# Recognition of CsgH by a minibinder

The target was CsgH from Noviherbaspirillum, a chaperone associated with the formation of curli-like amyloid fibers. The site lay mainly along its β-strands, whose backbones can pair with those of another protein.

Target sequence, possibly a single domain: MTMTPDADLQVWLDTHANQGQMRIIPYVKSMKDVLLEFRMQVVQQGRGGSSRVSQQGQVHVPAAQAMPLAQVKVGMTDRESCSVELSLRKDGVDAGVYRFDCQEPGRTH

Starting binder, 74 residues: DLDDLPYSSEIKKISDDEYEIKAKVKIGKNKYIPVIVIPKFKGPKEDEESSKAKIAFDINGFKFKVEIELIKKN

Backbone model:
């Protein structure tokens, strides 16, 4: 049995499509006031090849408040797959890796 | 609209092998680092597997990094 993901965190991905672009926003809600370090990787594959966008930063998350971490806008044209990997550290400690399918827009947990 | 988020980036296809990359970092209520634009980021040349771009800032404790890699389909 591996160490469980951080039970104090709720993580989800919101995606919205507009005019051939997708806006991708990871959200976090924490039971405690924490400093989060994040790394988000968006990988798209399609007929013309593949792309990888990696974005990282840090965000102060107030307790019990849903907070967006970042926004990435990418093109959707001719893609065959879309995935997001979100890696989190909470107050300097590994807080899990979260994976999402972003091919279809909407909210993903 | 990027104004409400601390970190935003956009990768937009301009033509068959050219992309525009924009990045914006909010460092206060109405205070931003100027928008960083790479206006013509090209895909890999014939003898390359990929092409890469990197935008990074560490200003007054605000750390931001965006890396983009375009990978050739043969």
């Amino acid at each position: 049995m591996t160490m469980t993901p951080d039970a104090d965190l709720q993580v989800w991905l919101d995606t919205h499509a507009n005019q051939g672009q997708m806006r991708i926003i990871p959200y976090v809600k924490s039971m405690k006031d924490v400093l989060l370090e994040f790394r988000m990787q968006v990988v798209q594959q399609g007929r013309g090849g593949s792309s990888r966008v990696s974005q990282q930063g840090q965000v102060h998350v107030p307790a019990a408040q849903a907070m967006p971490l970042a926004q990435v806008k990418v093109g959707m044209t001719d893609r065959e797959s879309c995935s997001v990997e979100l890696s989190l550290r909470k107050d300097g400690v590994d807080a899990g890796v979260y994976r999402f399918d972003c091919q279809e827009p909407g909210r993903t947990h | 609209d990027l104004d409400d988020l601390p970190y935003s980036s956009e990768i937009k296809k301009i033509s068959d092998d050219e992309y525009e990359i924009k990045a914006k970092v909010k460092i206060g209520k109405n205070k931003y680092i100027p928008v960083i634009v790479i206006p013509k980021f090209k895909g890999p040349k014939e003898d390359e597997e990929s092409s890469k771009a990197k935008i990074a800032f560490d200003i007054n404790g605000f750390k931001f990094k965006v890396e983009i890699e375009l990978i050739k389909k043969n």

The binder's first strand paired with target Gln71 and Lys73, and its fifth ran along target Ser50 to Gln56. All structures and outcomes were computed, so statements about binding describe predicted interface quality without experimental support. In each round, a script mutated the best design so far, and the variant was compared with that parent.

## The two strands and their flanking loops

Round 1 combined D1E, E67K and K73A. Binder Asp1 had no lasting contact, Glu67 paired its backbone with target Ser54, and binder Lys73 lay against the target's Arg47–Gly49, hydrogen-bonding to the Arg47 backbone. The predicted effect was to reduce binding sharply. No reliable pose emerged. Reversing a charge or losing the loop contact could have been responsible.

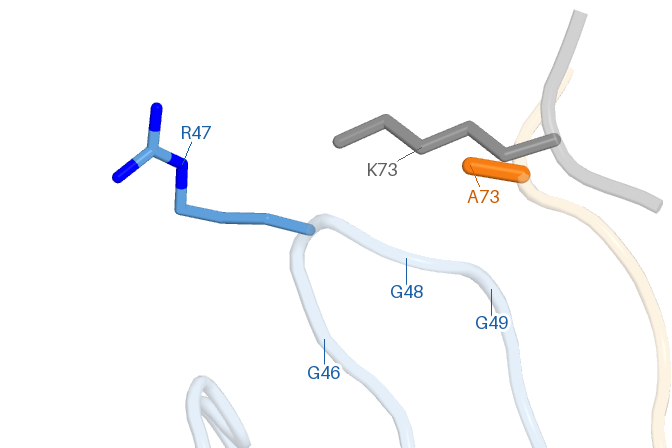
K73A beside target Gly46 to Gly49, with the old side chain gray, the new one orange and target residues blue. Here and below, any dashes link polar atoms that lie close in one sampled model; the text goes by what most predictions agree on, which may be fewer bonds.

Round 2 introduced S9Y and I11V. Binder Ser9 hydrogen-bonded to target Gln55 and paired with target Gln71 and Lys73; Ile11 also paired with that lysine and touched target Val53. Predicted affinity was severely compromised, and the binder could not be placed with confidence. A tyrosine ring may have been too large for position 9, although the shorter valine could have contributed.

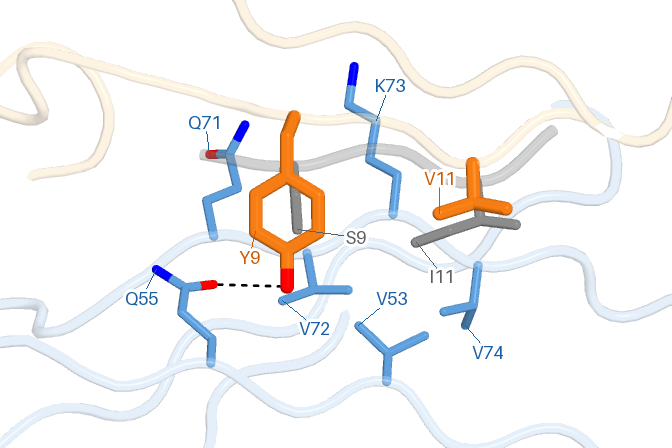
S9Y and I11V with target Val53, Gln55 and Gln71 to Val74.

Round 3 tried L2M, where the binder's leucine only grazed target Gln71. The models suggested no real difference in affinity. Methionine grazed the same residue, as suited a swap of similar side chains at the periphery, and the starting design was retained.

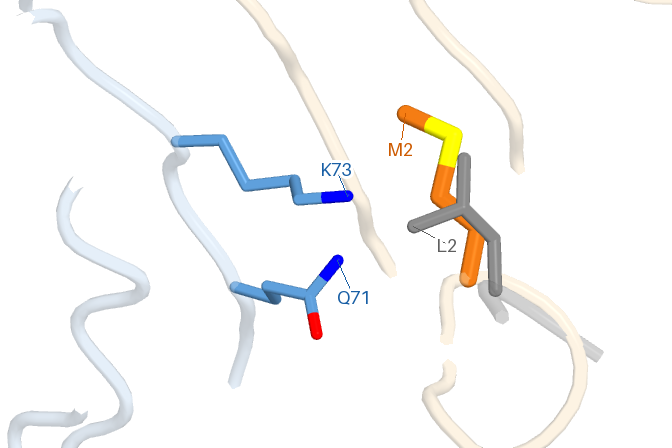
L2M near target Gln71 and Lys73.

Round 4 made L5G, Y7I and S9A. Binder Leu5 rested on target Pro68 and Gln71. Tyr7 paired with target Gln71, covered Phe38, Gly57 to Val59 and Ala70, and hydrogen-bonded to the Gln58 backbone; Ser9 bonded to target Gln55. Predicted binding strength was higher than the parent's, and all three mutations were carried forward.

Gly5 made little contact, Ile7 lay against target Phe38, Gln55 and Ala70, and Ala9 met target Gln55, with the strand pairing intact. Binder Phe62 and Phe64 now reached target Gln58 and Gly57, near the tyrosine's former place, while Ile11 shifted from target Val53 to Val74. Smaller side chains may have let the sheets settle together, though no single mutation could be credited.

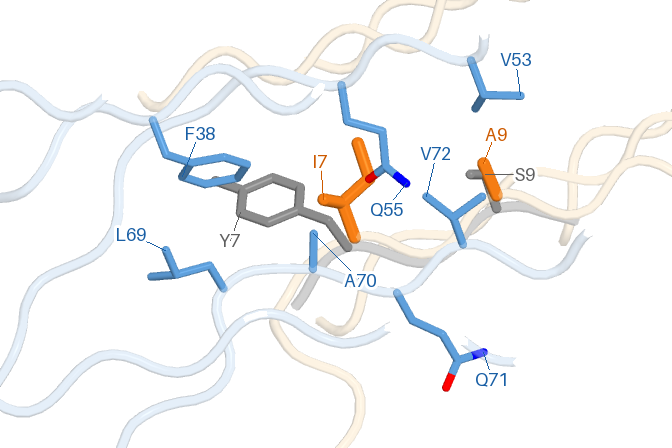
Y7I and S9A with target Phe38, Val53, Gln55 and Leu69 to Val72.

Round 5 paired K12L with K65F. Binder Lys12 brushed target Gln21, and Lys65 met target Gln56 through packing and backbone pairing. The variant was predicted to bind much more loosely. Both replacements kept those contacts, but binder Pro6 lost target Leu69, and Ile7 lost target Gln55 and Ala70. Hydrophobic groups may have suited these polar neighbors poorly, but the cause was unclear.

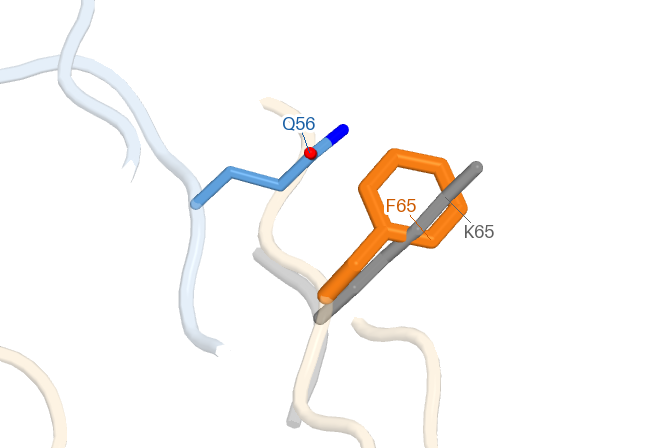
K65F beside target Gln56.

## Around target Arg52 and Gln58

Round 6 brought A9D, E10M and E69F. Binder Ala9 sat against target Gln55, Glu10 hydrogen-bonded to target Gln21 and touched target Lys73, and Glu69 joined target Arg52 by backbone pairing and a salt bridge. Together the mutations greatly reduced predicted binding, leaving no dependable pose. A charge at the enclosed position 9 was one plausible cause, though two polar interactions were also removed.

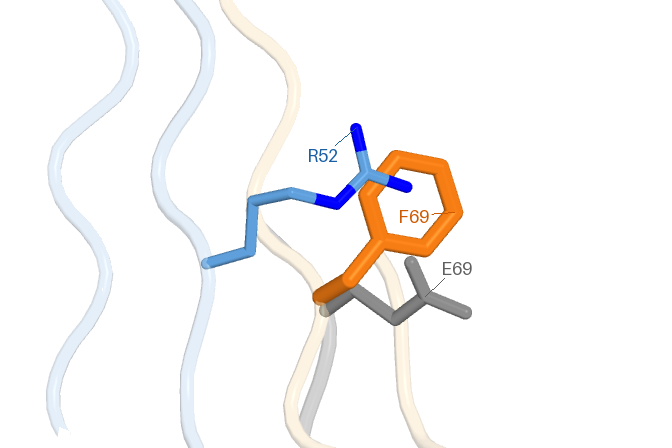
E69F beside target Arg52.

Round 7 combined F62Q, E69G and K72Y. Binder Phe62 lay on target Gln58 and His60, Glu69 bridged to target Arg52, and Lys72 skimmed target Gly49. Computed affinity fell steeply, with no trustworthy arrangement of the pair. Glycine may have loosened the strand, or the aromatic contact may have been missed.

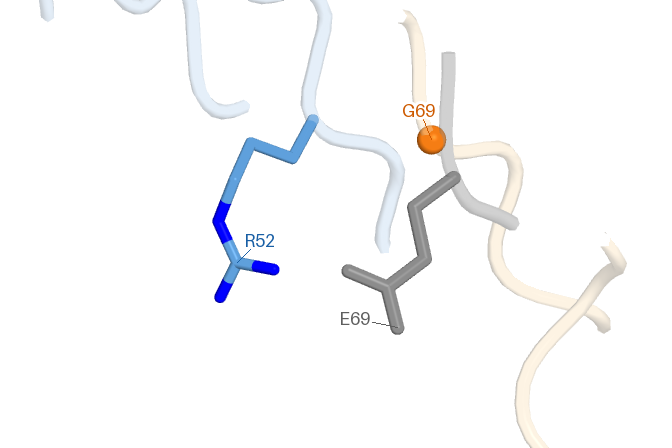
E69G and target Arg52, with the variant superimposed on the earlier design's pose.

Round 8 tested F62Y alone, at the ring touching target Gln58 and His60. The prediction was for essentially unchanged affinity, and the mutation was not kept. Tyrosine held the Gln58 contact but lost His60, suggesting that either aromatic ring would serve.

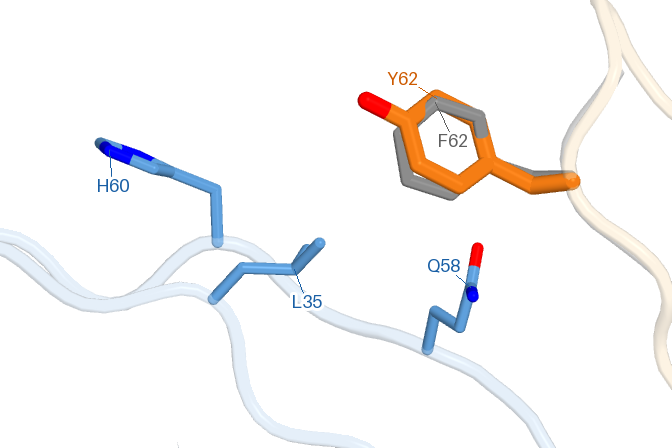
F62Y with target Leu35, Gln58 and His60.

Round 9 made E69V, replacing the salt-bridge partner of target Arg52. Modelled binding strength was about level with the best design so far, which stayed in place. Valine, a good strand former, kept the backbone pairing and leaned on the arginine. Hydrogen bonds from binder Glu10 to target Gln21 and binder Lys73 to target Arg47 also disappeared. Neither these nor the salt bridge appeared indispensable.

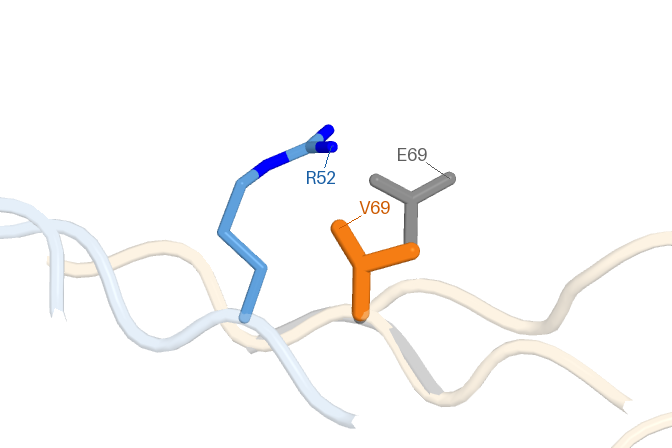
E69V beside target Arg52.

Round 10 introduced G5L, A9V and E67D. Binder Gly5 lightly touched target Pro68 to Ala70, Ala9 met target Gln55, and Glu67 paired with target Ser54. This variant was expected to bind more loosely. Leu5 gained packing on target Pro68, Ala70 and Gln71, while Val9 lost target Gln55; backbone pairing survived. Added bulk may have disturbed the fit, or aspartate, a poor strand former, may have weakened the fifth strand.

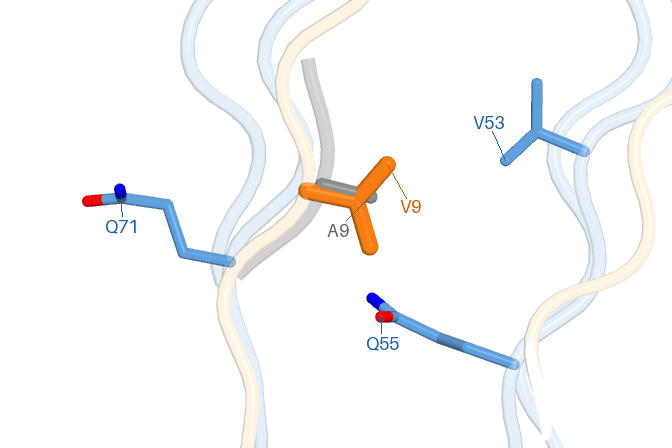
A9V with target Val53, Gln55 and Gln71.

Round 11 paired F64S with E69K. Binder Phe64 covered target Gly57, and Glu69 faced target Arg52. The computed result was a large loss of binding, without a credible pose. Serine could not supply the ring's broad surface, and lysine would bring a positive charge toward the arginine; either might have mattered.

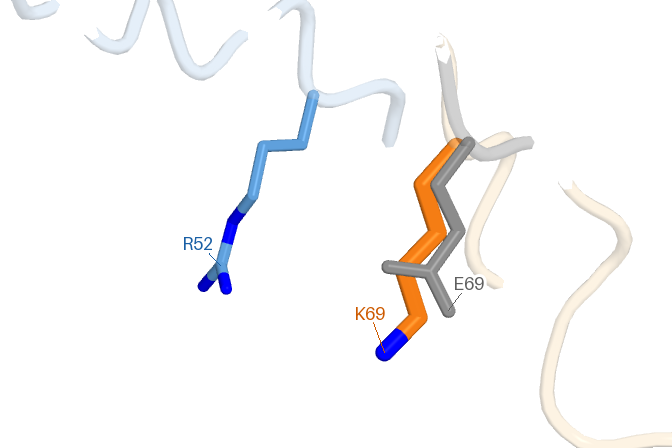
E69K beside target Arg52.

## The strand ends and the face between the sheets

Round 12 made G5M and K73L. Binder Gly5 skirted target Pro68 to Ala70, while binder Lys73 touched target Arg47 and bonded to its backbone. Predicted affinity was badly compromised. Met5 reached target Ile25, Pro68 and Gln71, whereas Leu73 only brushed the nearby glycines. Since round 9 had tolerated losing the Arg47 bond, bulk at position 5 or a hydrophobic residue at 73 seemed likelier explanations.

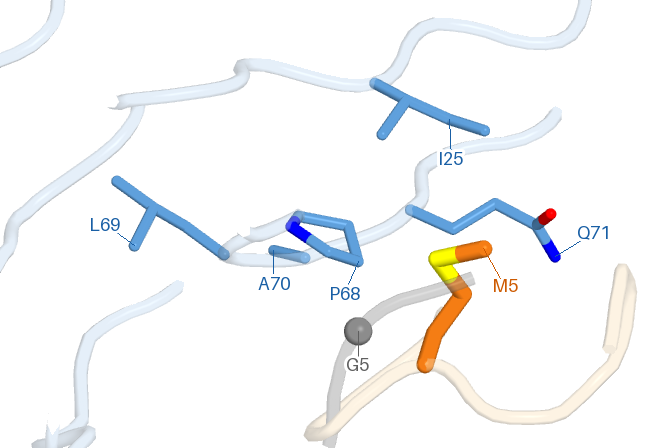
G5M with target Ile25 and Pro68 to Gln71.

Round 13 combined I11F, K65T and I71H. Binder Ile11 touched target Val74 and paired with target Lys73, while Lys65 and Ile71 paired with target Gln56 and Ser50. The models pointed to a large loss of affinity. All pairings persisted, and Phe11 spread across target Val53, Val72 and Val74, but binder Ile7 lost target Gln55. The ring may have crowded the interface, though it was not tested alone.

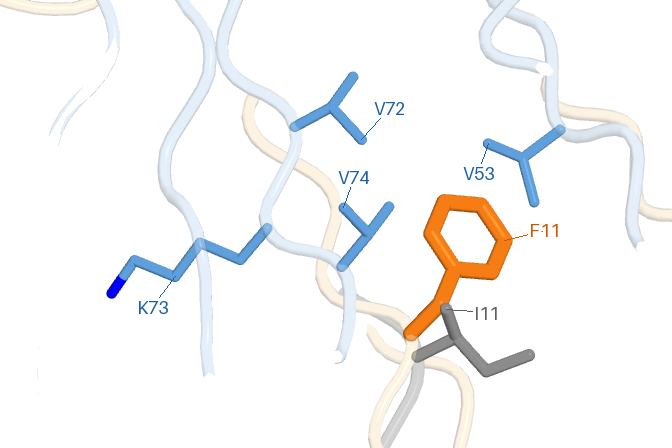
I11F with target Val53 and Val72 to Val74.

Round 14 tried D4P and V35S. Binder Asp4 touched target Gln71 and formed a backbone hydrogen bond with it; Val35 had no persistent target contact. Predicted binding strength rose above the parent's, and both mutations were adopted. Pro4 gave up Gln71 and only grazed target Gln58, while Ser35 stayed clear. The contacts did not explain the gain, although proline may have stiffened the loop favorably.

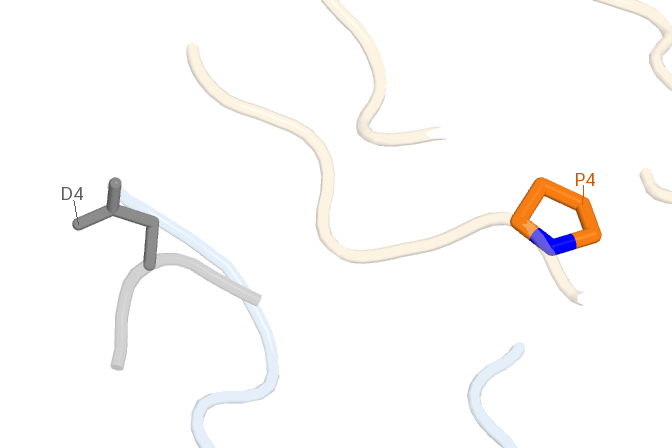
D4P with the old binder superimposed on the new pose and no target residue near enough to draw.

Round 15 made D3E, at an aspartate resting against target His60. The variant was predicted to bind about as tightly as its parent and was not retained. The longer glutamate hydrogen-bonded to the histidine, but a bond at this probably exposed edge may have offered little advantage over one to water.

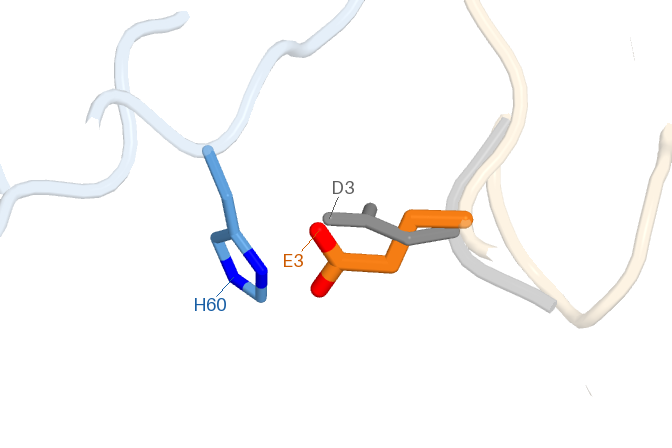
D3E beside target His60.

Round 16 tested V66Y, where the binder's valine lay against target Gln55. This one mutation sharply reduced predicted binding. Tyrosine touched both target Val53 and Gln55, but binder Ile7, Ala9 and Ile11 lost target Phe38, Gln55 and Val74, respectively. The ring was probably too large for the space between the sheets.

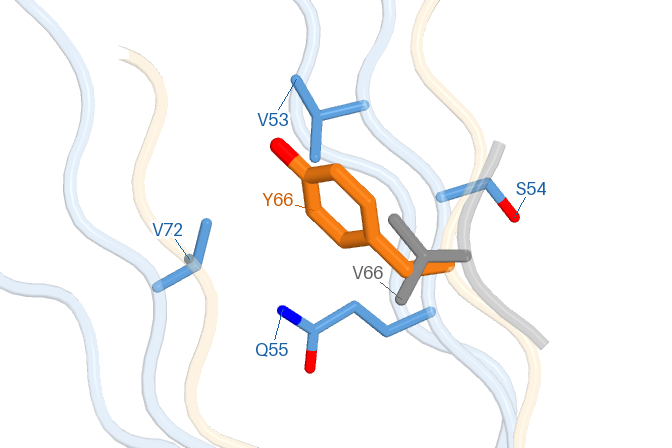
V66Y with target Val53 to Gln55 and Val72.

Round 17 paired E67D with E69R, at the glutamates whose backbones bonded to target Ser54 and Arg52. Computed affinity was compromised. Both pairings remained, but the salt bridge gave way to a close approach of two arginines. Repulsion was a plausible cause, although E67D had also featured in the decline of round 10.

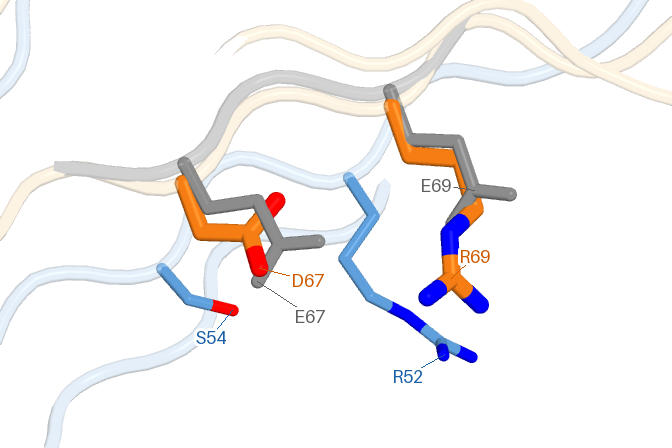
E69R and E67D with target Arg52 and Ser54.

Round 18 made S8A, at a serine hydrogen-bonded to target Gln71. The models indicated a gain in affinity, and the mutation was carried forward. Alanine only skimmed target Gln55 and Gln71. Binder Ile11 moved from target Val74 to Val53, while Ile7 lost target Phe38 and Ala9 lost target Gln55. The serine's bond was evidently dispensable, but the contacts left the improvement unexplained.

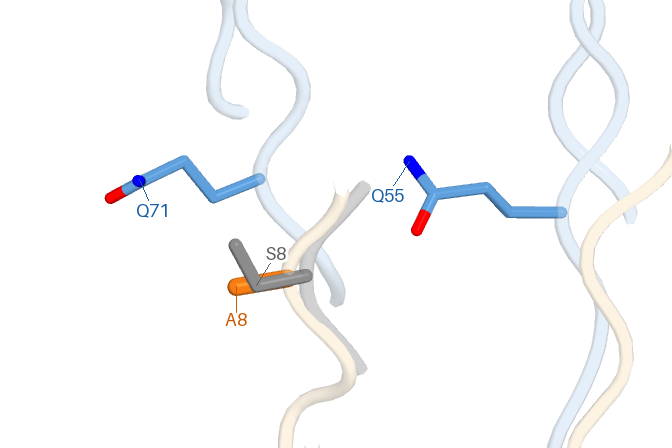
S8A with target Gln55 and Gln71.

Round 19 combined P6T, A8G and K73Y. Binder Pro6 sat on target Pro68 and Leu69, Ala8 skimmed target Gln55 and Gln71, and binder Lys73 now only brushed target Arg47 to Gly49. The variant was predicted to bind far more loosely. Thr6 met target Ala70 instead, Gly8 stayed marginal, Tyr73 lay on target Gly48 and Gly49, and binder Val66 lost target Gln55. Removing proline and adding glycine may have made the first strand too flexible.

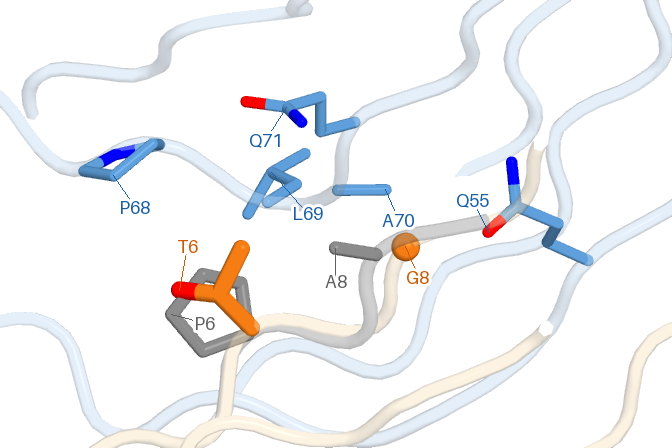
P6T and A8G with target Gln55 and Pro68 to Gln71.

## The interface as a whole

The best design came from round 18 and carried D4P, L5G, Y7I, S8A, S9A and V35S. Its interface was modelled with confidence, and its predicted binding was far better than that of the starting design.

Final binder: DLDPGPIAAEIKKISDDEYEIKAKVKIGKNKYIPSIVIPKFKGPKEDEESSKAKIAFDINGFKFKVEIELIKKN

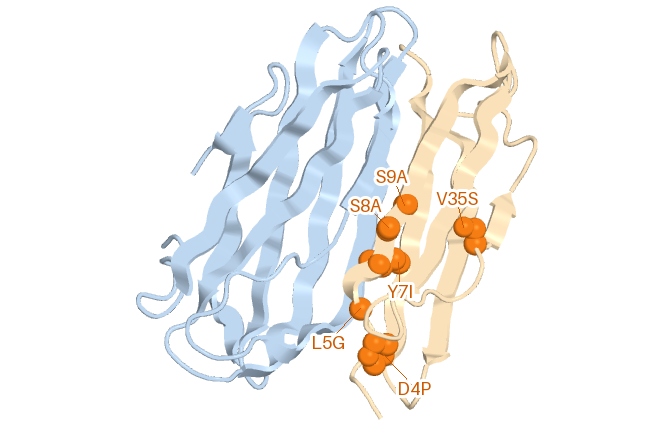
The final complex, with the target pale blue, the binder pale orange and side chains that differ from the start as orange spheres.

The predictions favored backbone pairing on both sides of the site: binder positions 7, 9 and 11 with target Gln71 and Lys73, and positions 65, 67, 69 and 71 with target Gln56, Ser54, Arg52 and Ser50. Between these edges they favored compact nonpolar side chains, with binder Ile7 and Val66 against target Gln55, Ile11 and Ile68 against target Val53, and a small alanine at position 9. Binder Pro6 covered target Pro68 and Leu69, Leu70 met target Ser51, and aromatic rings at 62 and 64 lay on target Gln58 and Gly57. The best design also had glycine at 5 and alanine at 8, and glutamate or valine served opposite target Arg52.

The clearest thing to avoid was a bulky ring at binder position 66. Larger residues at 5, 9 and 11, positive charge at 69, and replacement of Lys65, Glu67 or Lys73 in the binder also accompanied predicted losses, though always alongside other mutations. Overall, the models favored a close fit between the sheets over additional side-chain contacts.